The target was bacterial D-alanine--poly(phosphoribitol) ligase subunit 2.

Target sequence: MTIETQLISYFKDTLDADVAAGTPLIEQGIIDSMGVMELITFIEQAFGVEFDMDDMTAEKLGTVTAISRLIISKRGEA

Starting minibinder sequence: PAFAQRAMKVKGPRGEYLRRLILVAAWLLYQIEDYRRAGDDAAAELREAKRDLGATLDIIEREFGTADSAVGRDARLFVAYMRPLRNR

A model of the two together, with the target as the first chain:
Amino acid sequence: MTIETQLISYFKDTLDADVAAGTPLIEQGIIDSMGVMELITFIEQAFGVEFDMDDMTAEKLGTVTAISRLIISKRGEA
Amino acid sequence: PAFAQRAMKVKGPRGEYLRRLILVAAWLLYQIEDYRRAGDDAAAELREAKRDLGATLDIIEREFGTADSAVGRDARLFVAYMRPLRNR
Repeated sequence: MTIETQLISYFKDTLDADVAAGTPLIEQGIIDSMGVMELITFIEQAFGVEFDMDDMTAEKLGTVTAISRLIISKRGEA
Repeated sequence: PAFAQRAMKVKGPRGEYLRRLILVAAWLLYQIEDYRRAGDDAAAELREAKRDLGATLDIIEREFGTADSAVGRDARLFVAYMRPLRNR
């Protein structure tokens, strides 16, 4: 099961949002201030990574693909 | 900043809470800067993001920034760093 598949399931299960890997999460209101805290918590627990302050950008969090790439980079598997 | 890096590494459940608040503050500042570039088209969003960042910084200051400790000092430094950026 891919990281992207797990993230897509998270958005469906938690936010009832049907997203694709390229869906613009910020522009469509899927990620807001409350939701970003919950998303960070889910990702850190599910994938064993830690976010830092410079990760908080649309480049890194704006799509499922971007988030997946960030997770892979943090795990050292890139 | 060094004080933010230290605040992000505080151990235990309160440390986790502080870290999450700092991350949310960083996200809100990013959105404020983005909405500011959008001008009038994002005026309501900018106003809301500024309010939310202010509330987040108020929580950090109240819950951590009043302590006579290294954590309290780093929290106060972080809030002092972020408030001017919110109001730019």

All structures and binding outcomes described here were computed rather than measured.

The first variant carried Trp27Ala, in the binder's second helix, where the tryptophan lay against target Ile26, Ile31, Val36, Met56, Thr57 and Leu61. With this substitution, predicted binding came out weaker than for the starting design. No reliable pose emerged, probably because a methyl group left this largely hydrophobic patch uncovered.

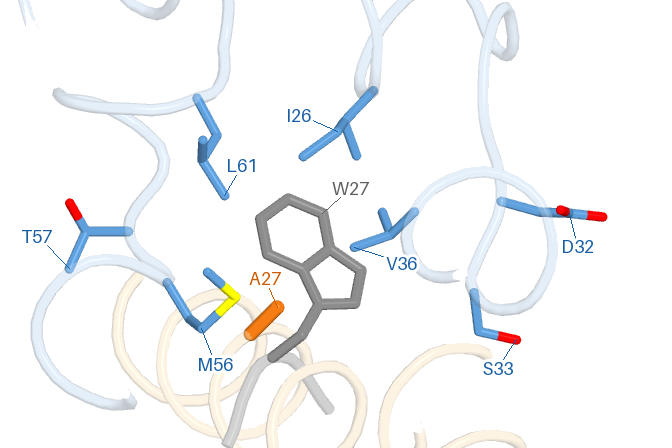
Trp27Ala is shown with the old side chain gray, the new one orange and target residues, including Ile26, Val36 and Met56, blue. Each close-up shows one of several predicted models, with close polar atoms joined by dashes; some don't hold up in repeat predictions, and the text doesn't count them.

In Leu28Phe/Tyr30Leu, the original leucine touched target Ser33, while the tyrosine met target Thr57 and Ala58 and hydrogen-bonded to the latter's backbone. When the pair was introduced, predicted binding held steady, and the starting design remained the running best. Phe28 still touched Ser33, and Leu30 met target Ile26, Met56 and Thr57. Binder Tyr35 and Asp34 approached target Glu27, the latter bringing like charges together, and binder Phe78 lost target Met53. Gains and losses may have cancelled.

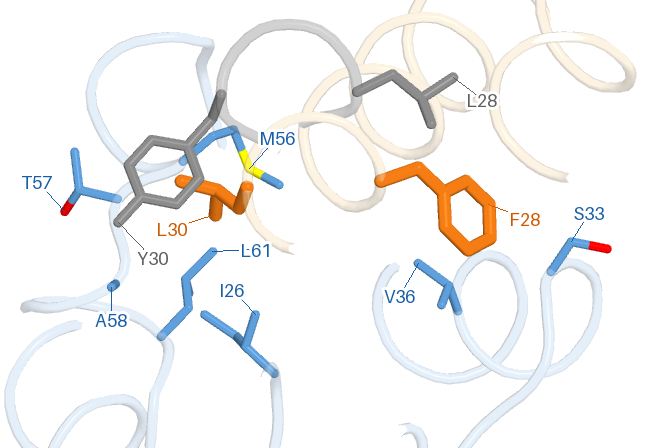
Leu28Phe/Tyr30Leu is shown with target Ile26, Ser33, Met56, Thr57 and Ala58.

Ala4Ser/Leu23Phe changed a first-helix alanine that grazed target Met53 and a second-helix leucine seated against target Ile40, Phe51, Asp52 and Met56. Once both were introduced, the design became a weaker binder in the prediction. It had no dependable pose. The ring may have fitted the leucine's site poorly, although its effect was not separated from the serine's.

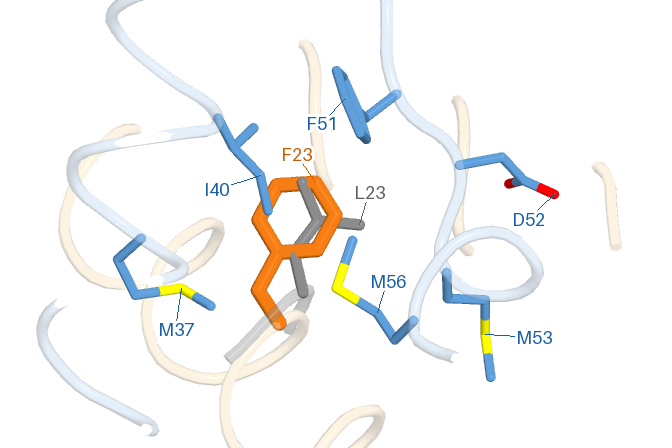
Leu23Phe is shown with target Ile40, Phe51, Asp52 and Met56.

Trp27Phe/Gln31Arg replaced the tryptophan on the hydrophobic patch and, one turn along, a glutamine that only brushed target Ile26. With these substitutions, modelled binding came out stronger, and the variant became the running best. Phe27 contacted target Ile26, Ile31, Asp32, Val36 and Met56, Arg31 rested on Ile26, and binder Asp52 gained a hydrogen bond to target Ser33. The smaller ring may have let the helix settle better, but this comparison could not divide the credit.

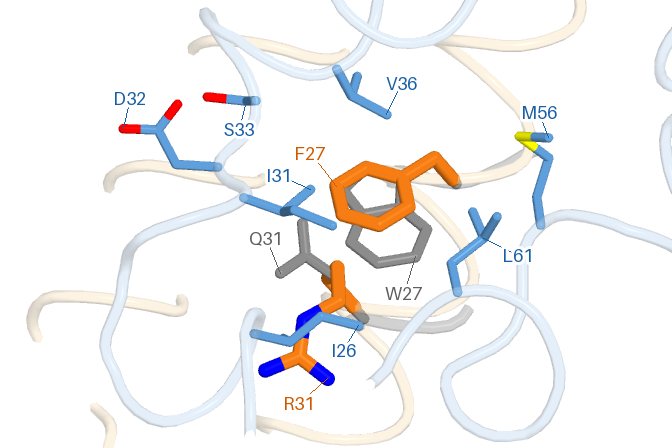
Trp27Phe/Gln31Arg is shown with target Ile26, Ile31, Asp32, Val36 and Met56.

Arg20Val/Val24Glu altered the same helix. The arginine lay against target Met37 and Thr41 and formed a salt bridge with target Glu44, while the valine touched target Val36 and Met37. When the pair entered the running best, predicted binding declined sharply, and no convincing pose remained. Losing the salt bridge and pressing a charge against nonpolar side chains were both plausible causes.

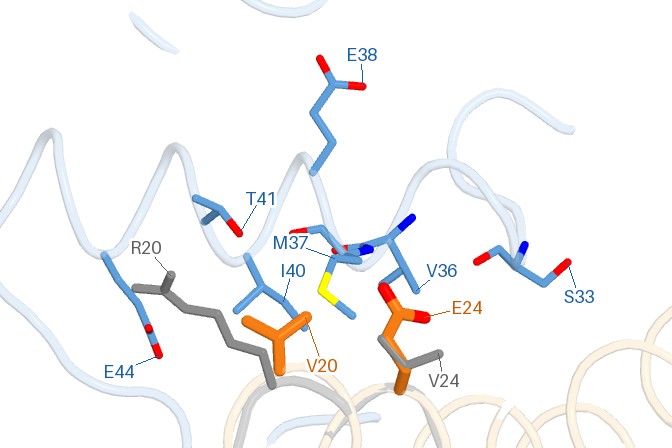
Arg20Val/Val24Glu is overlaid on the earlier pose, beside target Val36, Met37, Thr41 and Glu44.

Leu23Lys/Phe27Ser replaced the leucine beside target Ile40 and Phe51 and the ring beside target Ile26 and Val36. Once these substitutions were made, the design was predicted to be a far weaker binder. It could not be placed with confidence, presumably because charged and small polar side chains were poor partners for this hydrophobic surface.

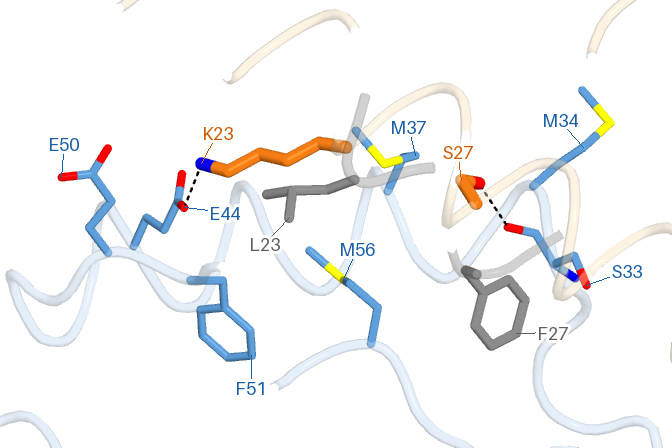
Leu23Lys/Phe27Ser is shown with target Met37, Glu44, Phe51 and Met56.

Arg20Ser/Leu28Tyr exchanged the arginine paired with target Glu44 and the leucine on target Ser33. With this pair, computed binding came out far weaker than for the running best. The pose was uncertain. Serine could not preserve the salt bridge, a likely cost, though the tyrosine may also have contributed.

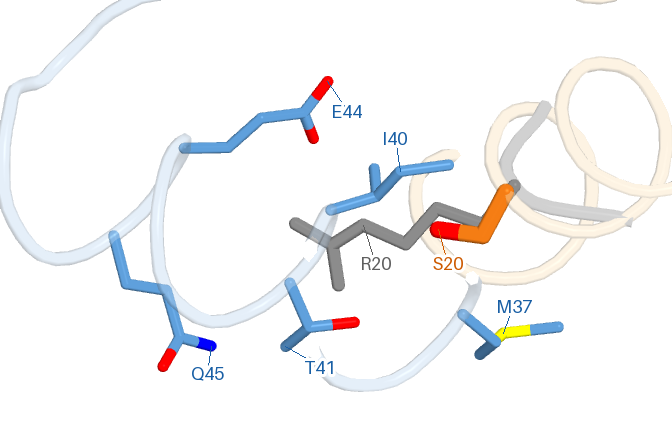
Arg20Ser is overlaid on the earlier pose, beside target Met37, Thr41 and Glu44.

Leu28Asn/Asp41Ala changed that same leucine on target Ser33, along with a loop aspartate that had no lasting target contact. When they were introduced, predicted binding improved, and both were carried forward. Asn28 hydrogen-bonded to Ser33, while Ala41 made no steady contact. Binder Phe27 and Tyr30 gained contacts with target Ser33 and Met56, respectively, and binder Arg31 left target Ile26. An amide plausibly suited the serine better than leucine had, although the loop substitution could not be discounted.

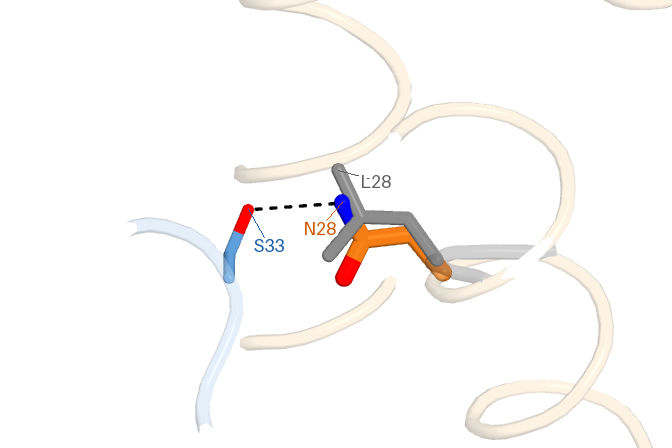
Leu28Asn is shown with target Ser33.

Leu23Tyr replaced the leucine that now touched target Ile40, Phe51, Asp52, Met53 and Met56. Once it was introduced, the design became a far weaker binder in the model. Tyr23 kept all those neighbours except Met53 and hydrogen-bonded to the Phe51 backbone. Binder Arg20 gained a hydrogen bond to target Thr41, while binder Leu21 lost target Met37. The new bonds apparently could not repay the cost of fitting a bulky ring here.

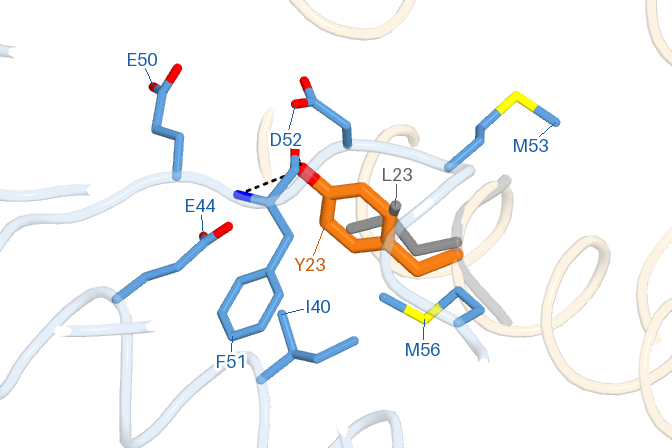
Leu23Tyr is shown with target Ile40, Phe51, Met53 and Met56.

Leu23Ile/Phe27Ile altered two residues that both rested on target Met56. With the two isoleucines, predicted binding came out far weaker than for the running best. No trustworthy pose was found. Since both positions stayed hydrophobic, shape probably mattered at one or both: isoleucine branches near the backbone and fills space differently.

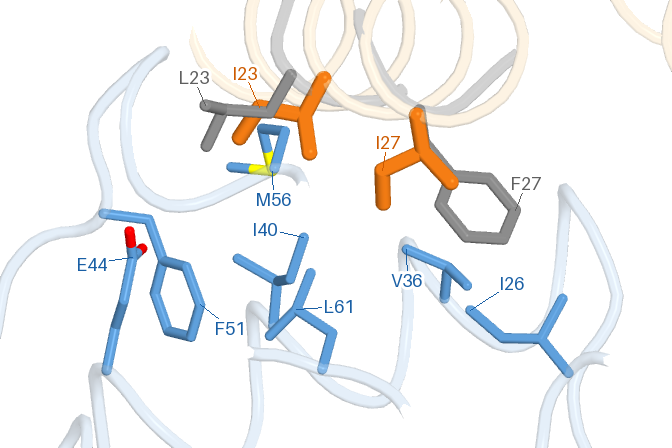
Leu23Ile/Phe27Ile is shown with target Ile26, Val36, Ile40, Phe51 and Met56.

Phe27Trp restored the original residue where phenylalanine touched target Ile26, Ile31, Asp32, Ser33, Val36 and Met56. When it was introduced into the running best, modelled binding declined. Tryptophan reached target Thr57 and Leu61 but gave up Asp32 and Ser33. This single substitution isolated the preference for phenylalanine, suggesting that fit counted for more than ring size.

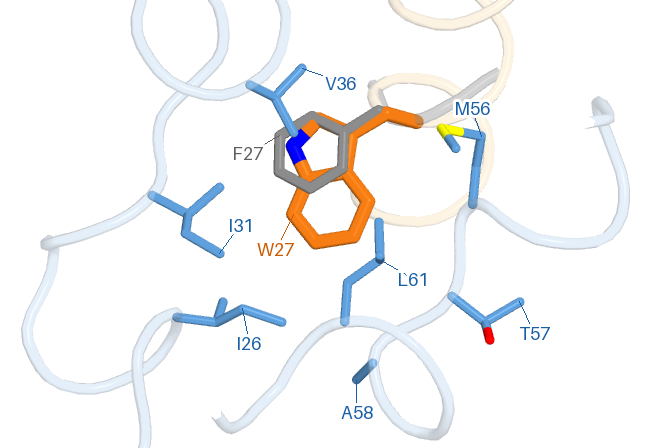
Phe27Trp is shown with target Ile26, Val36, Met56, Thr57 and Leu61.

Val24Ile enlarged the residue lying on target Val36 and Met37. Once it was in place, the design became a weaker predicted binder. Ile24 kept only Met37, and binder Leu21 and Leu23 lost target Met37 and Met53, respectively. Binder Glu48 also neared the like-charged target Asp32. The extra carbon may have shifted the helix, outweighing new hydrogen bonds from binder Arg19 and Arg20.

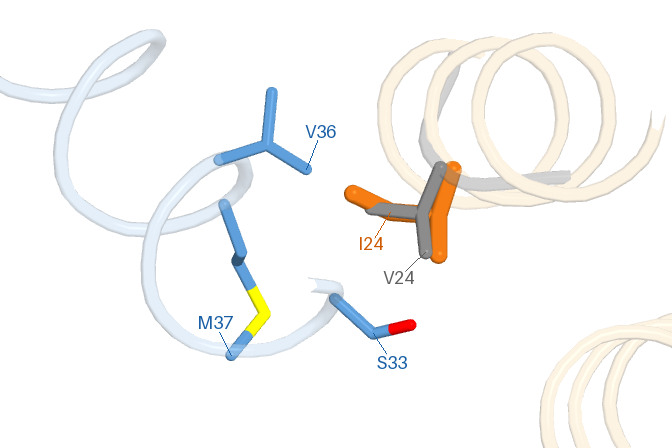
Val24Ile is shown with target Ser33, Val36 and Met37.

Arg20Tyr/Leu21Tyr replaced two residues on target Met37, the arginine also pairing with target Glu44. With both tyrosines, computed binding came out weaker. Tyr21 retained Met37, and Tyr20 touched target Ile40 and hydrogen-bonded to Glu44, while binder Tyr30 lost target Met56. A neutral hydrogen bond may have been a poor replacement for the salt bridge, though neither substitution was tested alone.

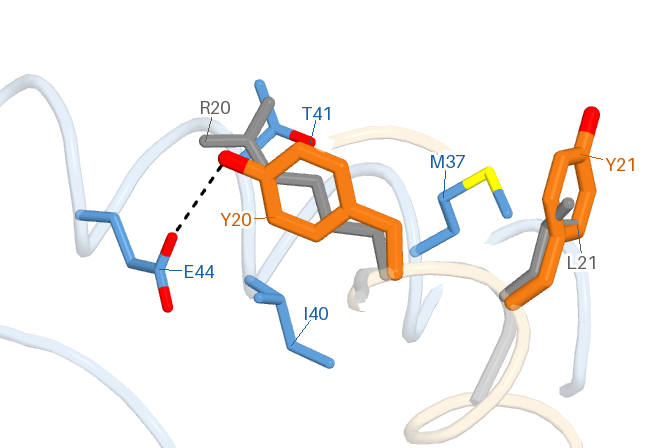
Arg20Tyr/Leu21Tyr is shown with target Met37, Ile40, Thr41 and Glu44.

Tyr30Asn exchanged a residue that lay along target Met56, Thr57 and Ala58 and hydrogen-bonded to the Ala58 backbone. When it was introduced, predicted binding improved, making this variant the running best. Asn30 hydrogen-bonded to the Met56 backbone, and binder Arg19 to that of target Phe51. A short polar side chain seemed to suit this exposed target backbone better than a large ring.

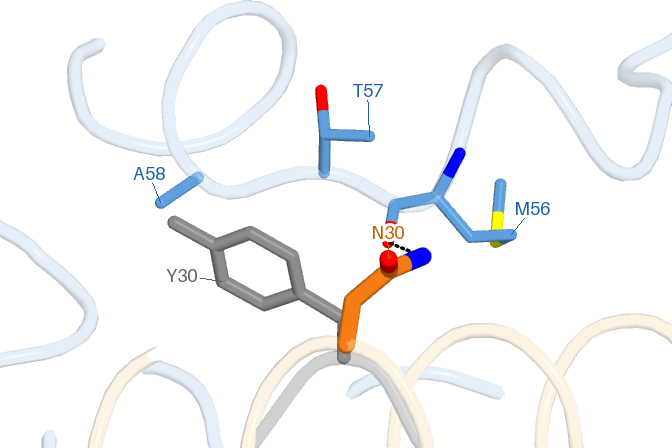
Tyr30Asn is shown with target Met56, Thr57 and Ala58.

Arg20Trp/Asp52Glu changed the arginine bridging to target Glu44 and the binder's third-helix aspartate, which touched target Ser33. Once both were introduced, the design was expected to bind far more weakly. Trp20 retained only target Met37, and Glu52 scarcely reached Ser33. Among other shifts, binder Asn30 settled against target Met56 and Thr57, while binder Met8 lost target Met53. The missing salt bridge was again a likely, though unisolated, cause.

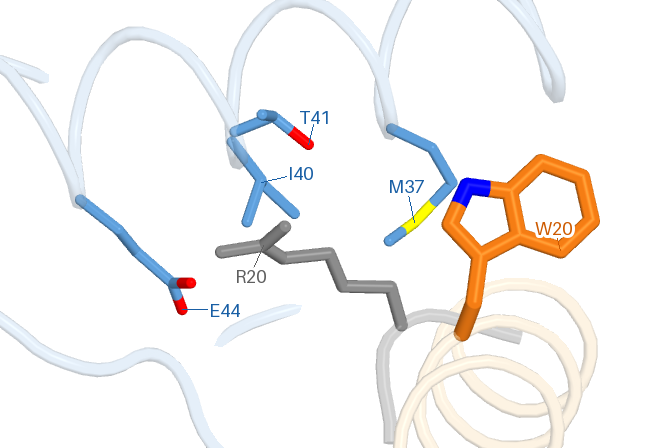
Arg20Trp is shown with target Met37, Ile40, Thr41 and Glu44.

Tyr17Phe removed the hydroxyl from a second-helix residue touching target Met37. With this substitution, predicted binding came out about equal, and the running best was retained. Phe17 made no persistent contact, and binder Phe27 lost target Asp32 and Ser33, suggesting that these particular contacts contributed little.

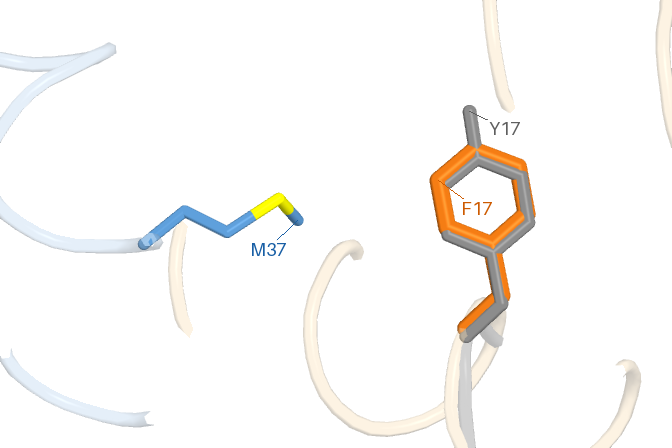
Tyr17Phe is shown with target Met37.

The best design overall carried Trp27Phe/Leu28Asn/Tyr30Asn/Gln31Arg/Asp41Ala. It had a confidently modelled interface and was predicted to bind far better than the starting design.

Final sequence: PAFAQRAMKVKGPRGEYLRRLILVAAFNLNRIEDYRRAGDAAAAELREAKRDLGATLDIIEREFGTADSAVGRDARLFVAYMRPLRNR

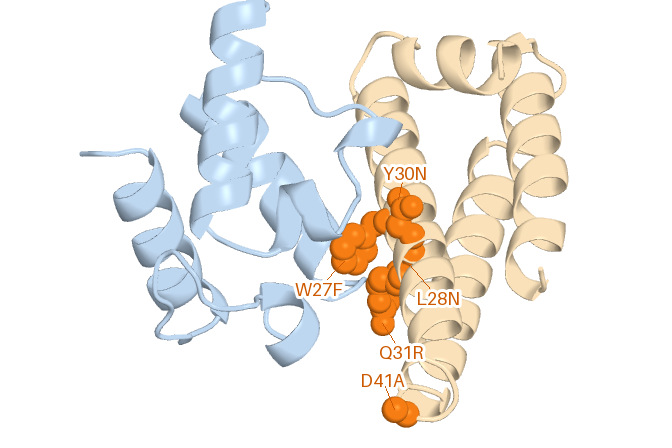
The final complex is shown with the target pale blue, the binder pale orange and the substituted side chains as orange spheres.

Against this target, the predictions favored a helix with a precisely shaped hydrophobic face: binder Leu23 against target Ile40, Phe51 and Met56, binder Val24 against target Val36 and Met37, and binder Phe27 on the patch around target Ile26 and Ile31. Around that core they favored polar partners, with arginine at position 20 pairing with target Glu44 and asparagines at 28 and 30 hydrogen-bonding to target Ser33 and the Met56 backbone. The evidence for positions 20 and 28 came only from paired substitutions. The predictions disfavored variants with aromatic rings at 23, extra bulk at 24, tryptophan or a small residue at 27, charges within the core, or any tested replacement of Arg20.